Biochemist: What is the target, and where does the antibody sit?

Structural biologist: It is cyp18, a bacterial peptidyl-prolyl cis-trans isomerase. The antibody Fv covers a hydrophobic pocket and the polar loops around it. Every complex here is a computed model, and every binding outcome is a prediction, not a measurement.

Biochemist: These are the sequences, numbered sequentially along each chain.

Target: MSTVELNTSAGRIVLELNDAEAPKTVENFLAYVRSGHYDGTIFHRVISDFMIQGGGFTPDMQQKSTLAPIQNEADNGLRNDNYTVAMARTNDPHSATAQFFINVKDNAFLNHTSKTPNGWGYAVFGRVTEGQDVVDAIKGVKTGSSRGHQDVPVQPVVIESAKILG

Starting antibody: VH: QVQLQQSGPRLVRPSQTLSLTCAISGDSVSISTYDWSWIRQSPSRGLEWLGRTLYSSEWYNDYAVSVKSRITVNPDTSRNQFTLQLNSVTPEDTALYYCARLGDPFFDPANQYWGQGTLVTVSS VL: QSALTQPASVSGSPGQSITISCTGTSSDIGLFNVVTWYQQHPDKAPKVLLYYVNRRFSGVSSRFSGSKSGNTASLTISGLQAEDQADYHCSSFSVKEPLVFGGGTKLTVL

A model of the two together, with the target as the first chain:
């Protein structure tokens, strides 16, 4: 079980990762952590009854460059339950790179049902083991639009550092 | 800054093939992984999603049950556009046809760009 | 027929509130929280008004609100104004298709 610490402007969050169930996703996430990719990124999309999403944008809403996309591992049997972490992606099921989200509700409609664009779902690869109260604080922040994006925190919630814990 | 510009004939005879083209500027049909859809609108049926093409390591197509036996949606990467072909049309296919780039329905449902619309009449 | 059911027309006077319903099934609106509402003025493409049932697109007045109960989503427009006269459409994700629409509702402001 790999463990990652996110030190955010709203507090500390600790993620325990599913190395066995989502090996490619965990390897990809850890590569971004090791390279310092998440440092200085924000939670740029916050929806209080759904999820908080981050890891792709700086506070000025500039998208950071990424590594190649990874295969979707949502068929691993893990569910998008409250406080799980999963990969964000486009309509392409196999387009995840750096962006992730933390579920703030049980979101069963995101779970894998079939290997089709409509049914692939979103790959869970970990869960919040410390800082669920920090996640709850983030989900409740005031949001608005910024540079064509909706649901953006008015005051940036910054991932100041991301570190692998031993 | 994404813009979708439609072209194609406005009159088609019954039993023939309706063909429409959607040209894309500000994005790439072959690089972007967005949903490239055709939607039509008629007084009797309202808005009706017809089908899409999207790229995911390869091209995928997905079609509405009501038209799946007659429809093809194709990307054209060399011209940065995508097309609709609807075979064996009847007067009930008379509608205002839109192309659209649609975001992910669960994570990006508000990210939608629509073409200007093309009114197609099917009549002898 | 449309996959989702809307009233064909609704009318109200300036300053009143009106509600437009959008009824589906347990395979679309009843299962998913991804209802989108569109406003469409004559000769224009539809524009997103609300998404995720009740979240307003940027620049949309707080007079527009949305809700969902069971298989029915609702759009409420309070304080009607002349510029609200338009066609209104709902859509949802469905287990069968990624996008299904209502039949549309013509709103007349008297």
């Amino acid at each position: 079980m790999s463990t990652v610490e996110l030190n955010t402007s709203a507090g500390r969050i600790v993620l325990e990762l599913n190395d066995a169930e989502a090996p490619k996703t965990v390897e990809n996430f850890l590569a971004y952590v090791r390279s310092g990719h998440y440092d200085g990124t924000i939670f740029h999309r916050v929806i209080s009854d759904f999820m908080i999403q981050g890891g792709g944008f700086t506070p000025d809403m500039q998208q950071k460059s990424t590594l190649a996309p990874i295969q979707n591992e949502a068929d691993n049997g893990l569910r998008n339950d409250n406080y799980t972490v999963a990969m964000a992606r486009t309509n392409d099921p196999h387009s995840a790179t750096a962006q992730f989200f933390i579920n703030v509700k049980d979101n069963a409609f995101l779970n894998h049902t079939s290997k089709t664009p409509n049914g692939w779902g979103y790959a869970v690869f970990g869960r919040v083991t410390e800082g669920q109260d920090v996640v709850d604080a983030i989900k409740g922040v005031k949001t608005g639009s910024s540079r064509g994006h909706q649901d953006v925190p008015v005051q940036p919630v910054v991932i100041e550092s991301a570190k692998i814990l031993g | 800054q994404v813009q979708l510009q439609q072209s194609g004939p406005r009159l088609v005879r019954p039993s023939q093939t309706l063909s429409l083209t959607c040209a894309i500027s500000g994005d790439s049909v072959s690089i972007s992984t967005y949903d490239w859809s055709w939607i039509r609108q008629s007084p009797s049926r309202g808005l009706e999603w017809l089908g899409r093409t999207l790229y995911s390591s390869e091209w995928y197509n997905d079609y509405a049950v009501s038209v799946k036996s007659r429809i093809t949606v194709n990307p054209d990467t060399s011209r940065n556009q995508f097309t609709l072909q609807l075979n064996s049309v009847t007067p009930e296919d008379t509608a205002l046809y839109y192309c659209a780039r649609l975001g992910d329905p669960f994570f990006d449902p508000a990210n939608q760009y629509w073409g200007q619309g093309t009114l197609v009449t099917v009549s002898s | 027929q449309s996959a989702l059911t809307q009233p064909a027309s609704v009318s109200g006077s300036p300053g009143q509130s009106i509600t437009i319903s959008c009824t589906g099934t347990s395979s679309d609106i009843g299962l998913f929280n991804v209802v989108t509402w569109y406003q469409q003025h004559p000769d224009k493409a539809p524009k997103v008004l609300l998404y995720y049932v009740n979240r307003r697109f940027s620049g949309v007045s707080s007079r527009f609100s949305g809700s969902k109960s069971g298989n029915t989503a609702s759009l409420t427009i309070s304080g009607l104004q002349a510029e609200d006269q338009a066609d209104y459409h709902c859509s949802s994700f469905s287990v069968k298709e990624p996008l299904v629409f209502g039949g549309g509702t013509k709103l007349t402001v008297l």

What does heavy F107S do?

Structural biologist: Predicted binding is reduced. Heavy F107, in CDR-H3, nestles among target F50, M51, F101, L110 and Y122. The mutant cannot be placed reliably, but serine is probably too small and polar for this pocket. The starting antibody remains our reference.

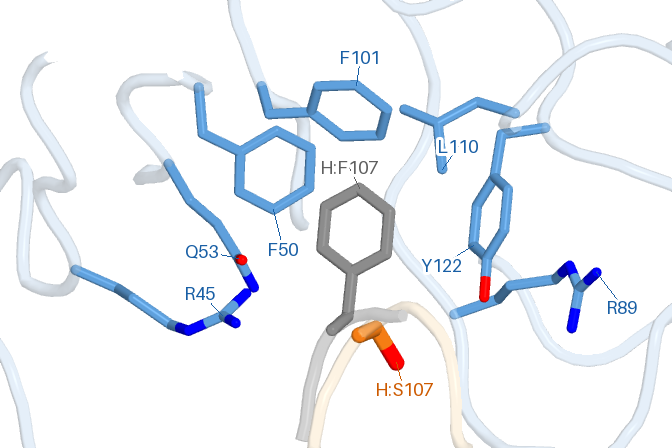
Heavy F107S near target F50, F101 and Y122, with the old side chain gray, the new one orange and target residues blue. Here and below, any dashes link polar atoms that lie close in one sampled model; some don't hold up in repeat predictions, and the text doesn't count them.

Biochemist: And light F57R?

Structural biologist: Predicted binding is essentially unchanged. In CDR-L2, phenylalanine rests against target Q150, whereas arginine only grazes it. We keep phenylalanine.

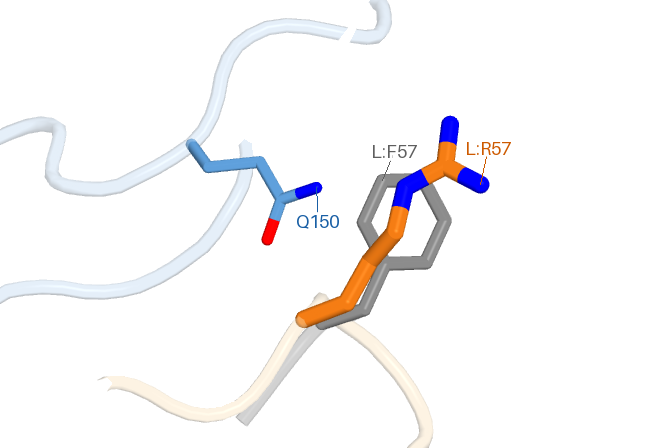
Light F57R beside target Q150.

Biochemist: What about heavy Y55N + S56R?

Structural biologist: The modelled interaction gets much weaker. In CDR-H2, heavy Y55 brushes target D92, while heavy S56 sits against it and forms a hydrogen bond. The mutant has no dependable pose. Arginine may be too bulky there, but neither replacement can be blamed alone.

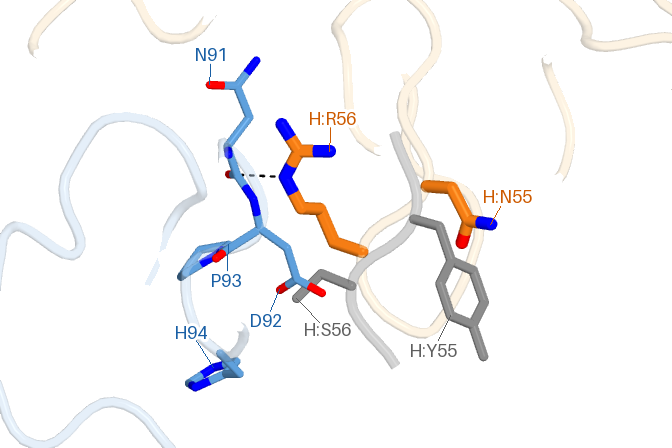
Heavy Y55N + S56R near target N91, D92, P93 and H94.

Biochemist: How does heavy F107S + light R55K fare?

Structural biologist: It is predicted to bind far more weakly, and its placement is uncertain. In the reference, light R55 lies against target I47 and forms a salt bridge with target D151. The drop exceeds that for heavy F107S alone, suggesting that lysine keeps the charge but lacks arginine's reach or shape.

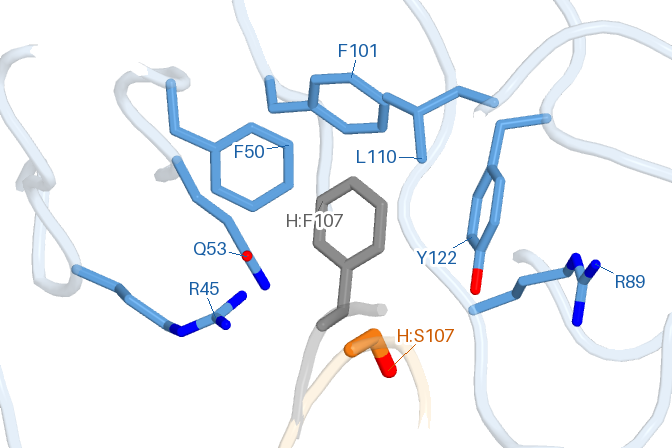
Heavy F107S, from the double mutant, near target R45, F50 and Y122.

Biochemist: And light S94G?

Structural biologist: The modelled interaction stays about the same. Either residue at this CDR-L3 position only skims target N118, so little seems to be at stake. The reference stands.

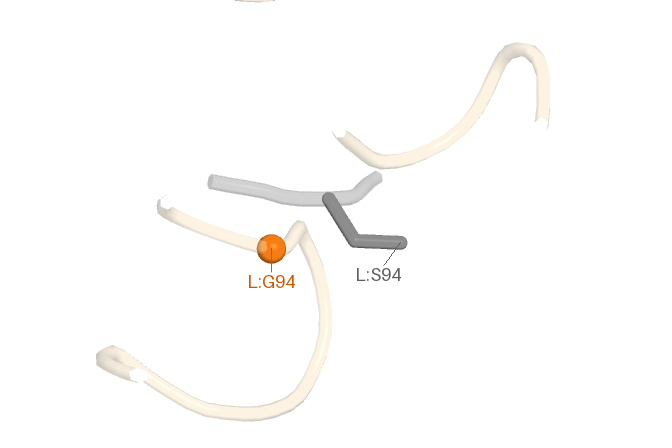
Light S94G, with no target residue close enough to draw.

Biochemist: What happens with heavy F107L?

Structural biologist: This mutant is predicted to bind more tightly and becomes the reference. Leucine keeps the backbone hydrogen bond to target R45 and the contacts with target F50, F101 and Y122, trading M51 and L110 for A88. Its branched hydrophobic shape may suit the pocket better. Elsewhere, heavy D108 gains a salt bridge to target R45, and heavy T33 loses its hydrogen bond to target T90.

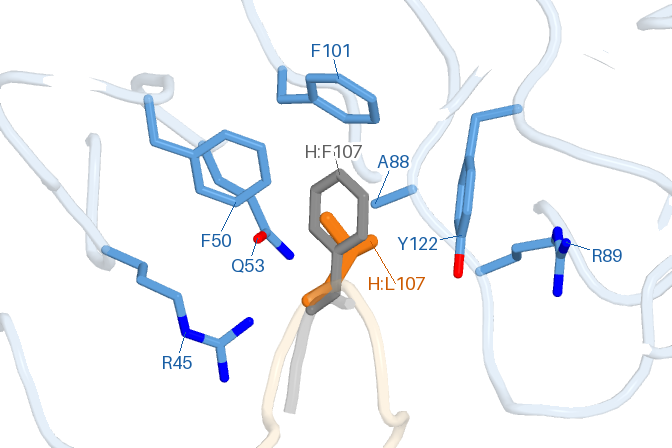
Heavy F107L among target F50, A88, F101 and Y122.

Biochemist: And heavy L107K?

Structural biologist: The modelled interaction gets weaker. Lysine still lies against the pocket's aromatic rings and adds a hydrogen bond to target Q53, but it loses target A88 and brings positive charge near target R45. Heavy F106 also loses its packing against target L110 and Y122. Repulsion and the cost of burying a charge probably outweigh the gains.

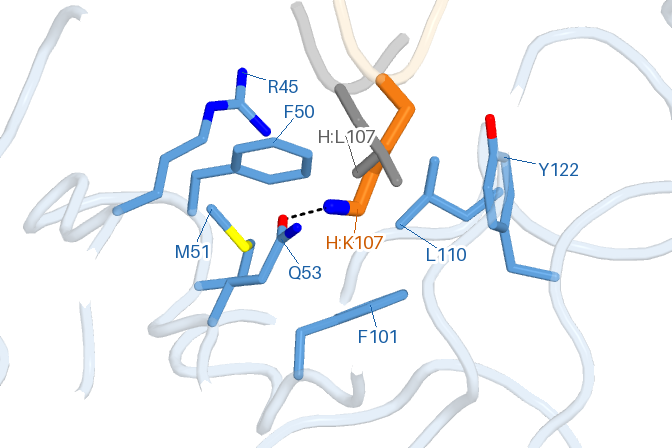
Heavy L107K near target R45, F50, Q53 and Y122.

Biochemist: What does heavy A110E do?

Structural biologist: Predicted binding is improved, and the replacement carries forward. Like alanine, this CDR-H3 glutamate contacts target Q150, but it also forms a salt bridge with target R45, which heavy D108 relinquishes. Light S58 gains a hydrogen bond to target Q150. These gains apparently outweigh the nearby negative charge of target D151.

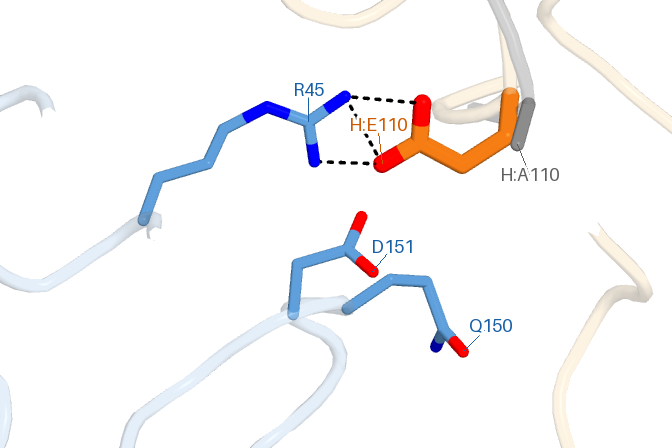
Heavy A110E beside target R45, Q150 and D151.

Biochemist: How about heavy N111K + light L31R?

Structural biologist: The modelled interaction gets stronger, so both join the reference. Heavy N111 has no persistent contact, while its lysine replacement just reaches target H149. Light position 31, in CDR-L1, grazes target F109 before and after. Further off, heavy T33 and R52 gain hydrogen bonds to target T90 and N118 respectively, and heavy L107 loses its packing against target F101. The benefit may be indirect, and cannot be assigned to either replacement.

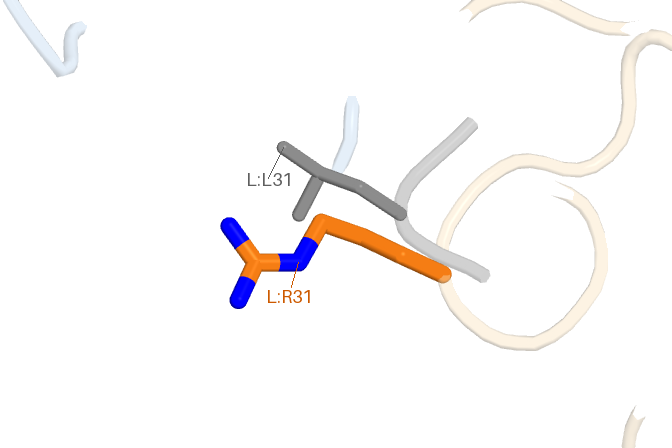
Light L31R, with no target residue near enough to show.

Biochemist: And light F57L?

Structural biologist: Predicted binding is reduced. Both side chains lean on target Q150, while light S58 switches its hydrogen bond from target Q150 to S145. The contacts do not clearly explain the loss.

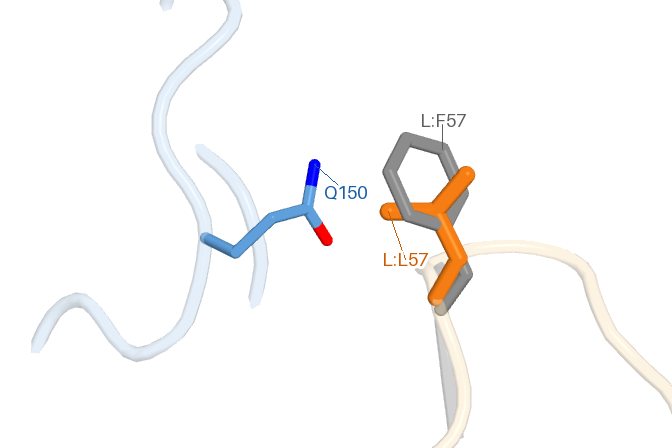
Light F57L next to target Q150.

Biochemist: What about light Y51S?

Structural biologist: This mutant is predicted to bind much more weakly. The framework tyrosine presses against target D151 and hydrogen-bonds to it. No trustworthy pose emerges for serine, whose hydroxyl presumably cannot reach that far.

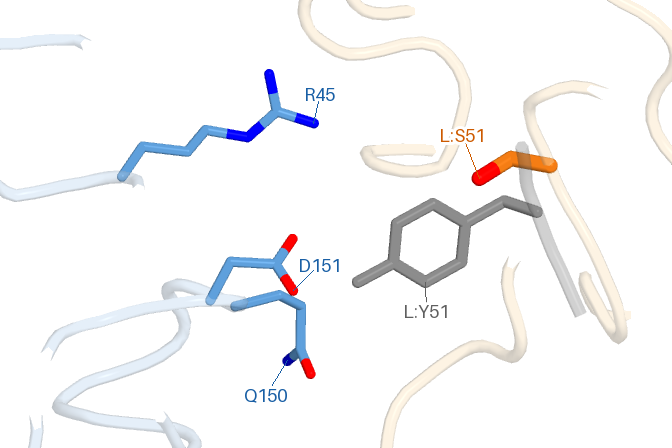
Light Y51S near target R45, Q150 and D151.

Biochemist: And heavy P109H?

Structural biologist: Predicted binding is sharply reduced. Proline only brushes target R45, and histidine makes no lasting contact. Despite some gains elsewhere, hydrogen bonds vanish between heavy R52 and target N118, and between the heavy L102 backbone and target N91. Proline's rigid ring may help hold CDR-H3 in shape.

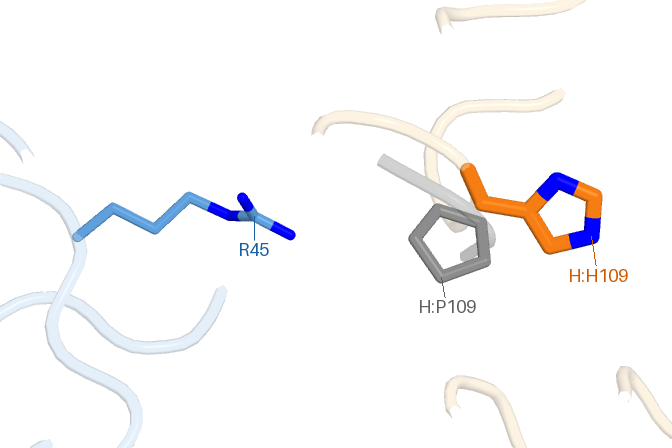
Heavy P109H beside target R45.

Biochemist: How does heavy V29S fare?

Structural biologist: It is predicted to bind more tightly and becomes the reference. Neither residue at this CDR-H1 position makes steady contact with the target. Heavy T33 and L102 actually lose hydrogen bonds to target T90 and N91, so the contacts leave the improvement unexplained.

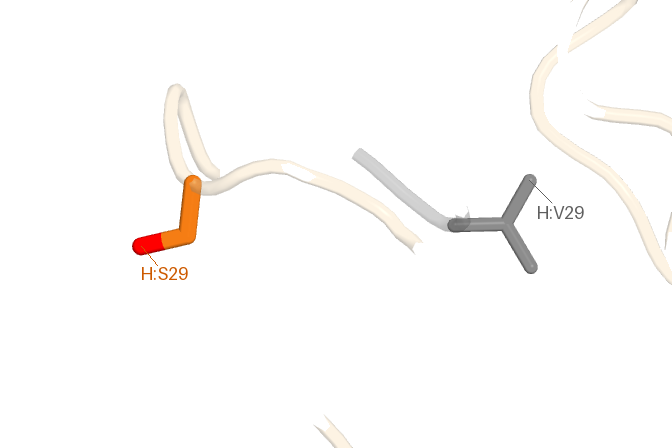
Heavy V29S, with the old binder laid onto the new pose and no target residue close enough to draw.

Biochemist: What does light F57L do on this reference?

Structural biologist: Predicted binding is about unchanged, so phenylalanine stays. Leucine again preserves the contact with target Q150, and light S58 again switches to target S145. That switch alone therefore seems unlikely to explain the earlier loss.

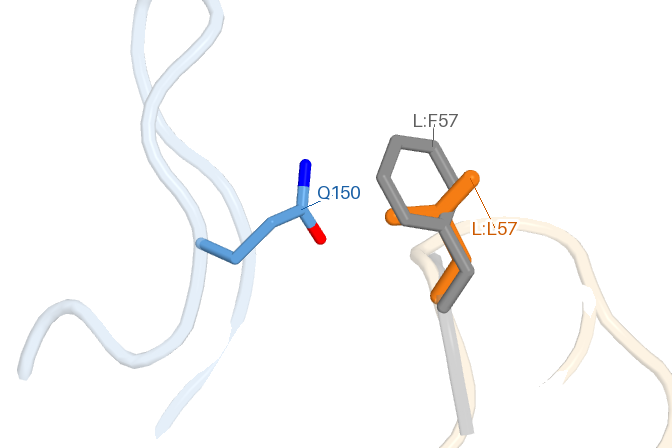
Light F57L alongside target Q150.

Biochemist: Which design comes out best overall?

Structural biologist: The one carrying heavy V29S + F107L + A110E + N111K with light L31R. It is predicted to bind far more tightly than the start, and its interface is modelled with confidence.

Final antibody: VH: QVQLQQSGPRLVRPSQTLSLTCAISGDSSSISTYDWSWIRQSPSRGLEWLGRTLYSSEWYNDYAVSVKSRITVNPDTSRNQFTLQLNSVTPEDTALYYCARLGDPFLDPEKQYWGQGTLVTVSS VL: QSALTQPASVSGSPGQSITISCTGTSSDIGRFNVVTWYQQHPDKAPKVLLYYVNRRFSGVSSRFSGSKSGNTASLTISGLQAEDQADYHCSSFSVKEPLVFGGGTKLTVL

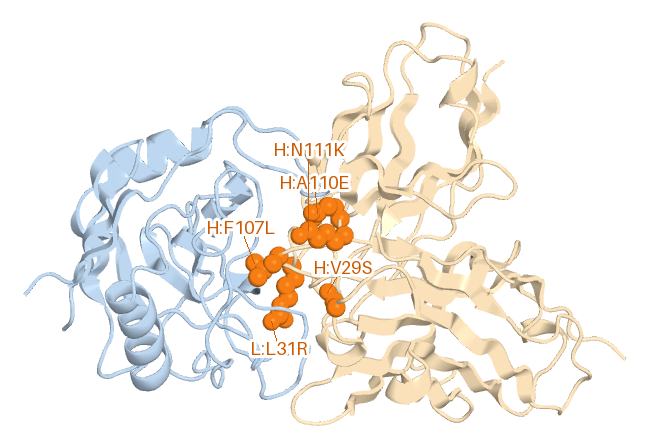
The whole final complex, with the target pale blue, the binder pale orange and side chains that differ from the start as orange spheres.

Biochemist: So what does this target want from a binder?

Structural biologist: The predictions favor a hydrophobic CDR-H3 tip, with heavy F106 against target F109, L110 and Y122, and leucine at heavy 107 against target A88, F101 and Y122. Around it they favor acidic side chains facing the target's arginines: heavy E110 pairs with target R45, and heavy D104 with target R89. Heavy D104 and F106 are never varied, so their roles rest on contacts alone.

On the light chain, the models favor long polar side chains, Y51 and R55, reaching target D151. They also favor proline at heavy 109 and serine at heavy 29, despite little or no direct contact. Avoid serine or lysine in the pocket, a short side chain at light 51, histidine at heavy 109, and heavy Y55N + S56R beside target D92.